# Recognition of a HopJ effector by a helical minibinder

A tyrosine marks this site on the HopJ type III effector protein, offering a binder both an aromatic ring and a hydroxyl group for hydrogen bonding. Phenylalanines and a methionine supply further nonpolar surface, while serines, glutamates and several loops make up the polar part of the site.

Target sequence: MTIDTFIKKLKSTPEAIEFSETMSVIEAHYHFTPSAFTNGTLENAEGQNSGSCKLFAFAKDQQLSKEETLACFGSYYFNDVLDDPEGTGHQNIRNFMQTGFQGLVFSQDPLKKK

Starting minibinder, 75 residues: SLTMEERARIVARFRPDYEAAYGEIEREIARLRREGGAEAERAIELLTKMRHHLGFTWDNWKQQMLATPAQRRRR

Co-folded model of the target and the binder:
Amino acid sequence: MTIDTFIKKLKSTPEAIEFSETMSVIEAHYHFTPSAFTNGTLENAEGQNSGSCKLFAFAKDQQLSKEETLACFGSYYFNDVLDDPEGTGHQNIRNFMQTGFQGLVFSQDPLKKK
Amino acid sequence: SLTMEERARIVARFRPDYEAAYGEIEREIARLRREGGAEAERAIELLTKMRHHLGFTWDNWKQQMLATPAQRRRR
Repeated sequence: MTIDTFIKKLKSTPEAIEFSETMSVIEAHYHFTPSAFTNGTLENAEGQNSGSCKLFAFAKDQQLSKEETLACFGSYYFNDVLDDPEGTGHQNIRNFMQTGFQGLVFSQDPLKKK
Repeated sequence: SLTMEERARIVARFRPDYEAAYGEIEREIARLRREGGAEAERAIELLTKMRHHLGFTWDNWKQQMLATPAQRRRR
């Protein structure tokens, strides 16, 4: 899937996005370097939470909105987080809901376009 | 109730099982690529999806296991 095709799907039917689609489009088009990153109050050490690291860096590079970025998590956002507002799982998703891109700081660029 | 040290030991105990499972998926994908064909391509697609979910779920579980008591008591 091309980035353009993925972004069109994301904008038109965000609830149909699967997390594995997001990971696959990133892996097809970017080289990944594990990077530490801060997400609001959550510190992610280098090599930890690589799926979130890739996803947030991709969202920043593609200039996605906060809501579009959350939709890239697929059912982890739409079901696990939204159906369990009192839960503590998926802290990167929940922290991004609070502080968005303003709370997001990478130690180095984790993604380089192929 | 478990201490943070005990939680870290549980994570460390399961890490080899996670790494073995992840490695088995990668080896099977590599094997299927060498065999080729439409059936192999379909299996690679499904194994790749499983690998992505395995990694993300492992990271989330590990983070919850290592969360401080205050973080874990959130509702």

All structures and binding outcomes described here are computational estimates, and none has been measured.

The starting binder engages mainly through its second helix. Its His53 and Phe56 lie against target Phe19 and Tyr76, while its Lys49, Arg51 and His52 face the target stretch from Glu18 to Glu27. Farther along, binder Asp59, Asn60 and Gln63 meet the target's loops. Each design is compared with its parent, the best binder found up to that point.

## The Asn49 loop and the binder's first helix

The p.Asp59Tyr design is predicted to bind far worse than its parent. Binder Asp59 rests against target Asn49, whereas the tyrosine variant has no reliably modelled binding position. A large ring may be a poor substitute for a short carboxylate beside this polar loop.

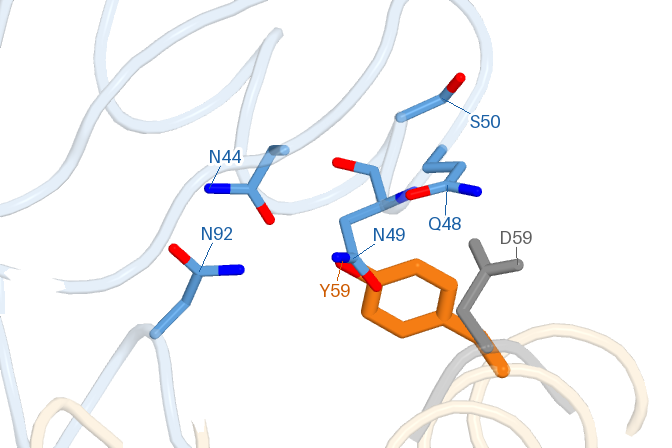
Binder p.Asp59Tyr overlaid on the parent's pose near target Asn49 and Ser50, with the old side chain gray, the new one orange and target residues blue. Throughout, dashed lines are the polar contacts of just the one model drawn; some don't hold up in repeat predictions, and the text doesn't count them.

For p.Glu19Asp, the computed verdict is far better binding. Binder position 19, in the first helix, makes no lasting target contact as either acid. Elsewhere, binder His52 gains hydrogen bonds to target Ser20 and Glu27 and comes to rest against Ser24. The shorter side chain may subtly alter how the helices sit, although the contacts do not show how. This design becomes the parent.

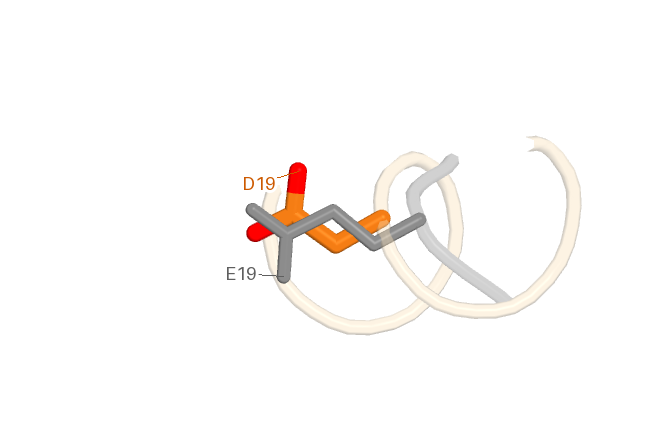
Binder p.Glu19Asp, with no target residue near enough to be drawn.

## The helix face from Ser20 to Glu27

With p.His52Phe, predicted affinity falls steeply. Binder His52 lies against target Met23, Ser24 and Glu27 while hydrogen bonding to Ser20 and Glu27. Phenylalanine keeps a flat ring but lacks the nitrogens needed for those bonds, which may be why the variant cannot be placed with confidence.

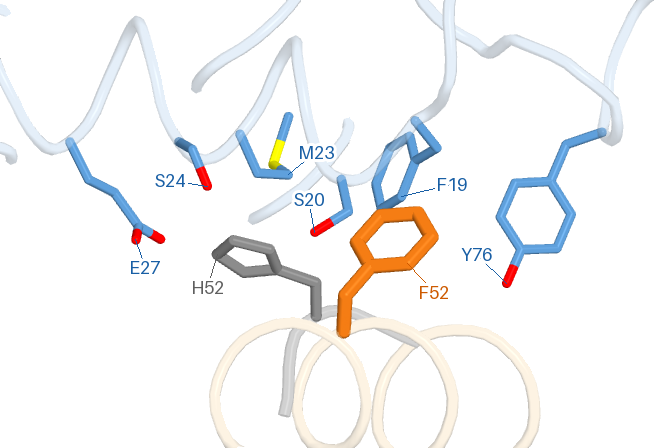
Binder p.His52Phe on the parent's pose, beside target Ser20, Met23, Ser24 and Glu27.

Modelling suggests that p.Arg51Asn severely hinders recognition. Binder Arg51 forms a salt bridge with target Glu27, and no dependable complex emerges with asparagine. The short, neutral amide cannot pair charges and probably lacks the reach to meet the glutamate at all.

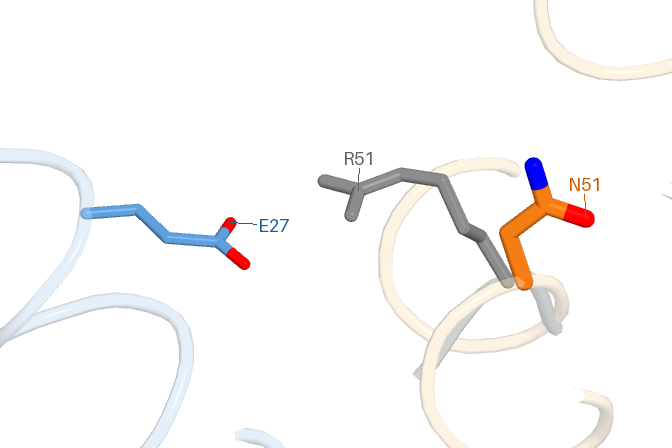
Binder p.Arg51Asn on the parent's pose, opposite target Glu27.

## The aromatic patch and neighboring loops

Against the parent, p.Phe56Val + p.Asp59Ser + p.Arg72Val is expected to bind much more weakly. In the parent, binder Phe56 nestles among target Phe19, Phe73, Tyr76 and His90, binder Asp59 meets target Asn49, and binder Arg72 grazes target Thr88. The variant's placement is uncertain. Loss of the ring is a plausible cause, but the mutations cannot be separated here.

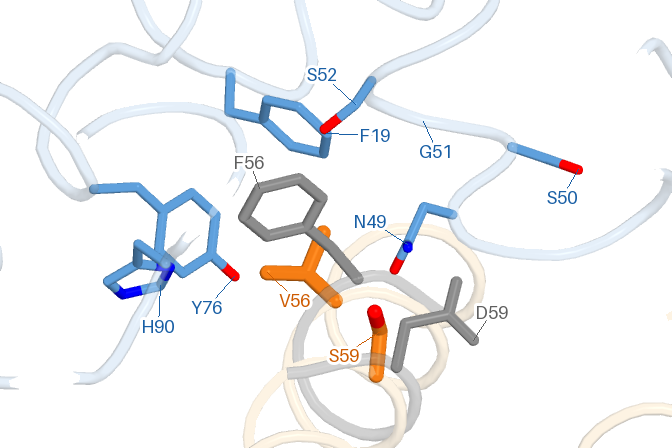
Binder p.Phe56Val + p.Asp59Ser on the parent's pose, among target Phe19, Asn49, Tyr76 and His90.

In the calculations, p.Asp59Glu appears to compromise binding severely. The parent's contact between binder Asp59 and target Asn49 gives way to an unresolved interface. Glutamate preserves the charge and adds just a methylene, so the fit at this loop seems to depend on side-chain length.

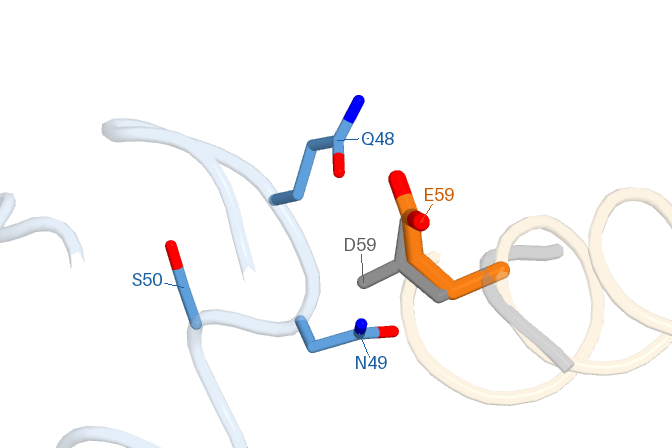
Binder p.Asp59Glu on the parent's pose, next to target Gln48, Asn49 and Ser50.

Compared with the parent, p.Phe56Asn is judged far worse in predicted binding. It exchanges the ring that meets target Phe19, Phe73, Tyr76 and His90 for a small polar amide, and no convincing bound arrangement remains. Asparagine probably covers this patch poorly and is costly to withdraw from water.

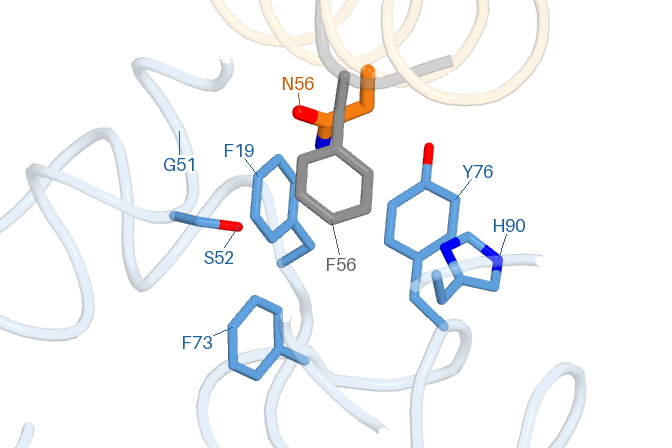
Binder p.Phe56Asn on the parent's pose, facing target Phe19, Phe73, Tyr76 and His90.

For p.Ala20Arg + p.Asn60Asp + p.Ala70Ser, the prediction is better binding. Binder positions 20 and 70 have no persistent target contact before or after. Binder Asp60, like the asparagine it replaces, leans on target His90 and hydrogen bonds to its backbone. A carboxylate might accept that bond more strongly, but these unchanged contacts neither explain the gain nor assign it to one mutation. All three pass into the new parent.

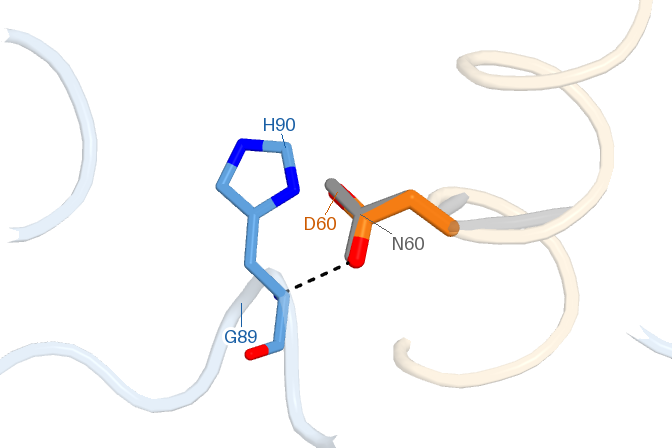
Binder p.Asn60Asp beside target Gly89 and His90.

## Across the face of the binder's second helix

With p.His52Thr + p.Asp59Leu + p.Arg75Asn, computed affinity drops sharply. In this parent, binder Asp59 hydrogen bonds to the backbone of target Asn49, binder His52 bonds to target Ser20 and Glu27, and binder Arg75 only brushes target Glu86. The variant finds no well-defined position. Leucine's side chain cannot hydrogen bond, and threonine may be too short to span the histidine's partners, so either could contribute.

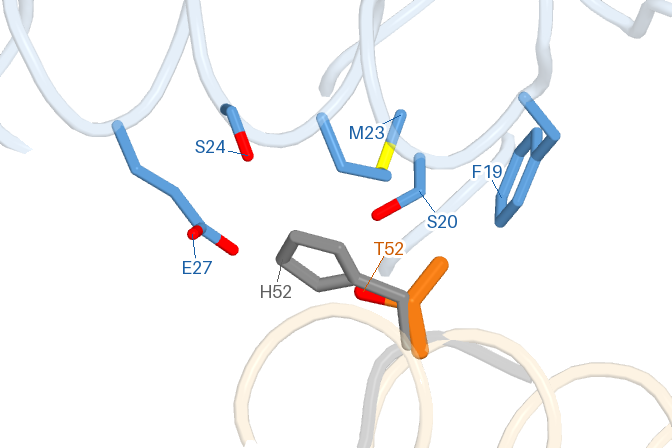
Binder p.His52Thr on the parent's pose, near target Ser20, Met23 and Glu27.

The model indicates that p.His52Phe + p.His53Phe + p.Arg75Tyr greatly impairs recognition. Binder His53 lies against target Phe19 and Tyr76 and hydrogen bonds to the tyrosine. Phenylalanine can reproduce neither that bond nor those of binder His52, and the slight contact with target Glu86 loses its arginine. The resulting complex is uncertain. Since p.His52Phe was already damaging alone, the cost of the other mutations is unknown.

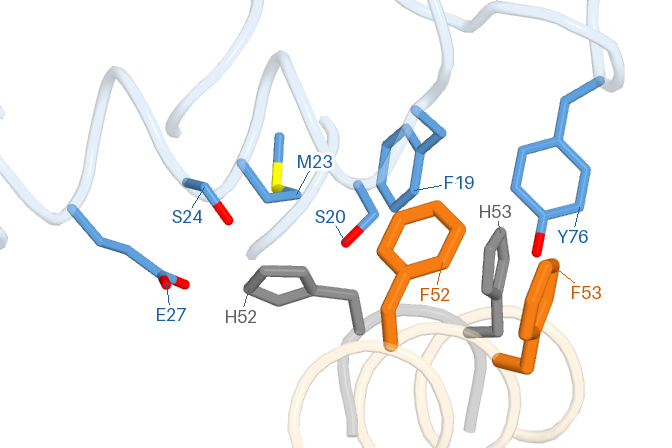
Binder p.His52Phe + p.His53Phe on the parent's pose, with target Phe19, Ser20, Glu27 and Tyr76.

Relative to the parent, p.Phe56Val + p.Gln64Lys + p.Arg72Gln gives much weaker modelled binding. Binder Gln64 ordinarily sits against target Gly89 and binder Arg72 skims target Thr88, but the replacements have no trustworthy contacts to compare. Valine at binder position 56 again accompanies a large loss, consistent with too little cover for the aromatic patch, though it is not tested alone.

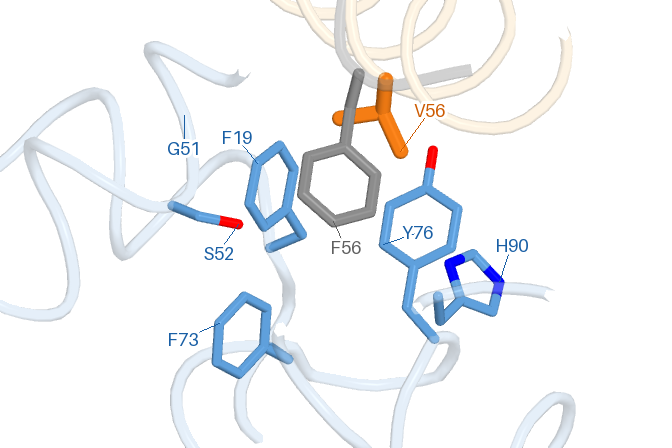
Binder p.Phe56Val on the parent's pose, near target Phe19, Phe73 and Tyr76.

By computation, p.Arg51Tyr + p.His52Tyr + p.Arg74Met appears to undermine binding badly. Target Glu27 is deprived of both its salt-bridge partner, binder Arg51, and its hydrogen-bond partner, binder His52. Binder Arg74 has only a glancing contact with target Thr41 to lose. The variant cannot be positioned reliably, perhaps because bulky, neutral tyrosines match neither the charge nor the geometry of the original pair.

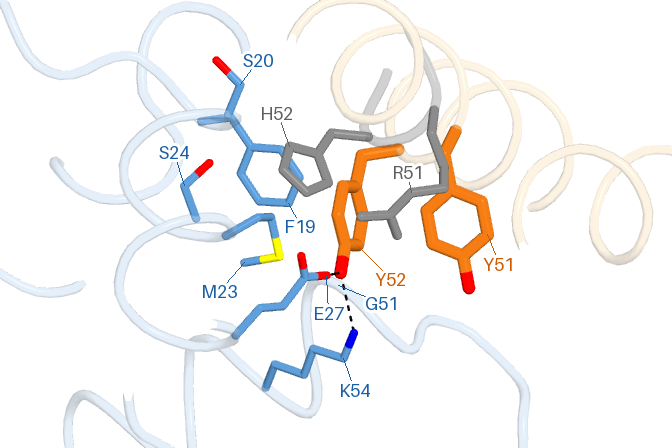
Binder p.Arg51Tyr + p.His52Tyr with target Ser20, Met23, Ser24 and Glu27.

The p.Phe56Trp + p.Gln63Ile + p.Gln64Ser design is predicted to bind far worse than the parent. It enlarges the ring at the aromatic patch and replaces the binder glutamines that touch target Gln91 and Gly89, leaving the bound arrangement in doubt. Tryptophan may be too large for the space, but the glutamine substitutions could also be responsible.

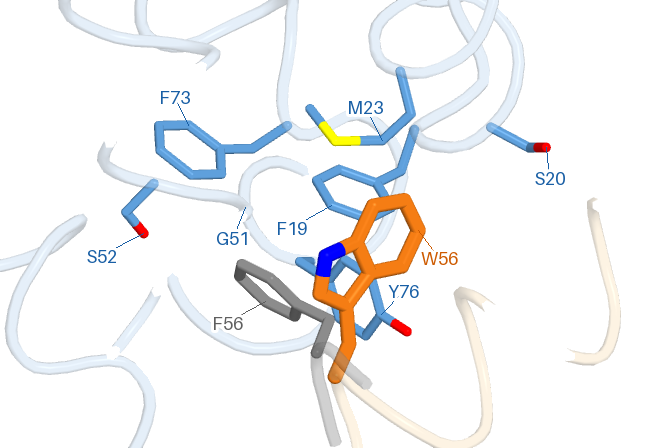
Binder p.Phe56Trp on the parent's pose, among target Phe19, Met23, Phe73 and Tyr76.

## Around Tyr76, Ser50 and His90

With p.Thr57Arg, expected affinity stays about level. Threonine and arginine at binder position 57 both lie against target Tyr76. Arginine's methylenes may stand in for the threonine's nonpolar surface, and its charge finds no salt bridge to the target. The parent is retained.

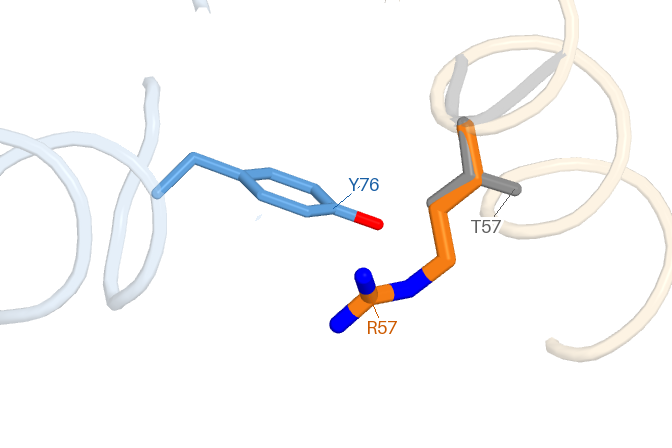
Binder p.Thr57Arg beside target Tyr76.

Modelling suggests that p.Gly55Glu has little effect on recognition. Binder Gly55 has no stable target contact, and the glutamate only just reaches target Ser50. Elsewhere, binder Lys49 regains a salt bridge to target Glu18 that the starting design also has, but the added contacts bring no clear benefit. The mutation is not carried forward.

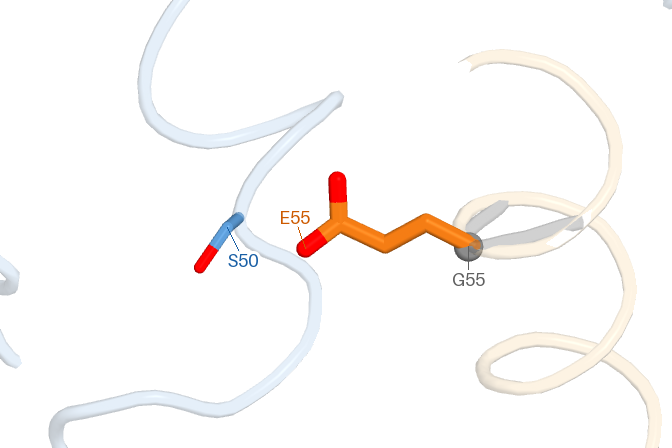
Binder p.Gly55Glu near target Ser50.

Set against the parent, p.Asp60Ser is computed to bind more weakly. Serine still touches target His90 and hydrogen bonds to it, but the aspartate's bond to the backbone is gone. Binder Gln63 gains a hydrogen bond to target Asn44, while binder Gln64 leaves target Gly89 and bonds to Thr88. The backbone bond, which both asparagine and aspartate make, may be worth more than these additions.

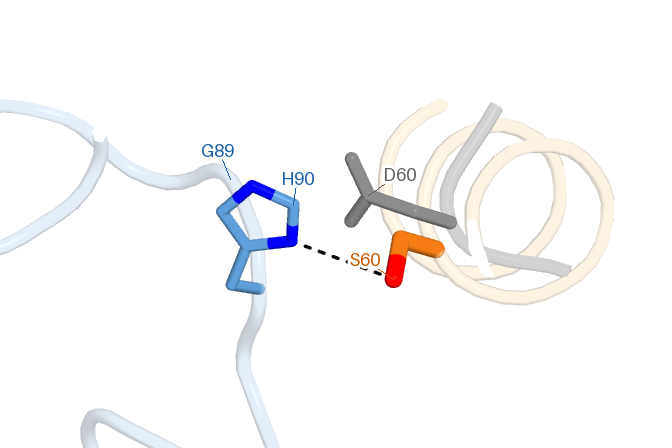
Binder p.Asp60Ser next to target Gly89 and His90.

In the prediction, p.His53Tyr + p.Phe56Val + p.Asp59Leu appears to weaken binding greatly. It replaces the histidine bonded to target Tyr76, the ring in the aromatic patch and the aspartate bonded to the backbone of target Asn49. No credible complex results, and the loss cannot be apportioned among the mutations.

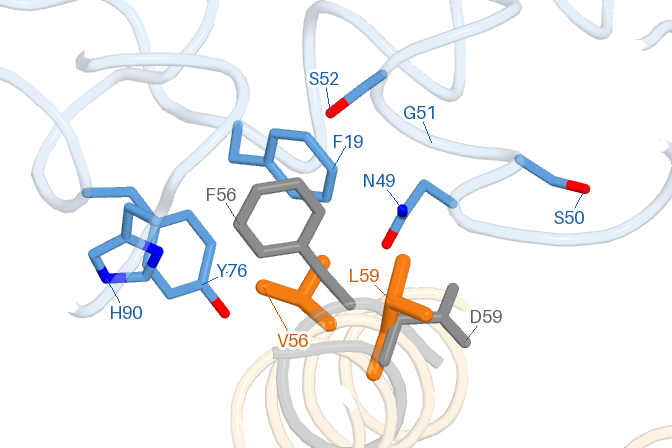
Binder p.Phe56Val + p.Asp59Leu on the parent's pose, with target Phe19, Asn49, Tyr76 and His90.

## The assembled interface

The best design overall is p.Glu19Asp + p.Ala20Arg + p.Asn60Asp + p.Ala70Ser. Its interface is modelled with confidence, and its predicted binding is far better than that of the starting design.

Final sequence: SLTMEERARIVARFRPDYDRAYGEIEREIARLRREGGAEAERAIELLTKMRHHLGFTWDDWKQQMLATPSQRRRR

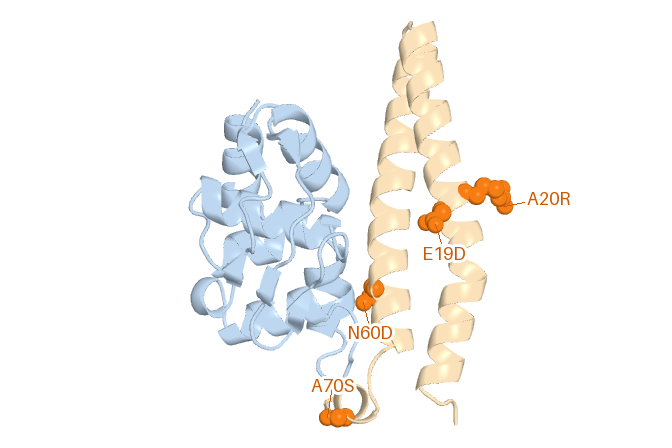
The whole final complex, with the target pale blue, the binder pale orange and side chains that differ from the start shown as orange spheres.

For this target, the predictions favor a helix that sets a phenylalanine among closely fitted polar residues. Binder Phe56 covers target Phe19, Phe73, Tyr76 and His90. To one side, binder Arg51 supplies a long, positive partner for target Glu27, and binder His52 supplies a polar ring that bonds to target Ser20 and Glu27. Binder His53 bonds to target Tyr76 and seems worth keeping, although it is never mutated alone. To the other side, short hydrogen-bond acceptors, binder Asp59 and Asp60, engage the target backbone at Asn49 and His90.

The predictions disfavor a small polar residue at binder position 56, a short neutral one at 51, a nonpolar ring at 52, serine at 60 and a larger residue at 59, even one of the same charge. They tolerate glutamate at 55 and arginine at 57 without rewarding either. They also favor aspartate over glutamate at binder position 19, which suggests that residues away from the interface deserve attention for how they may help present the binding helix.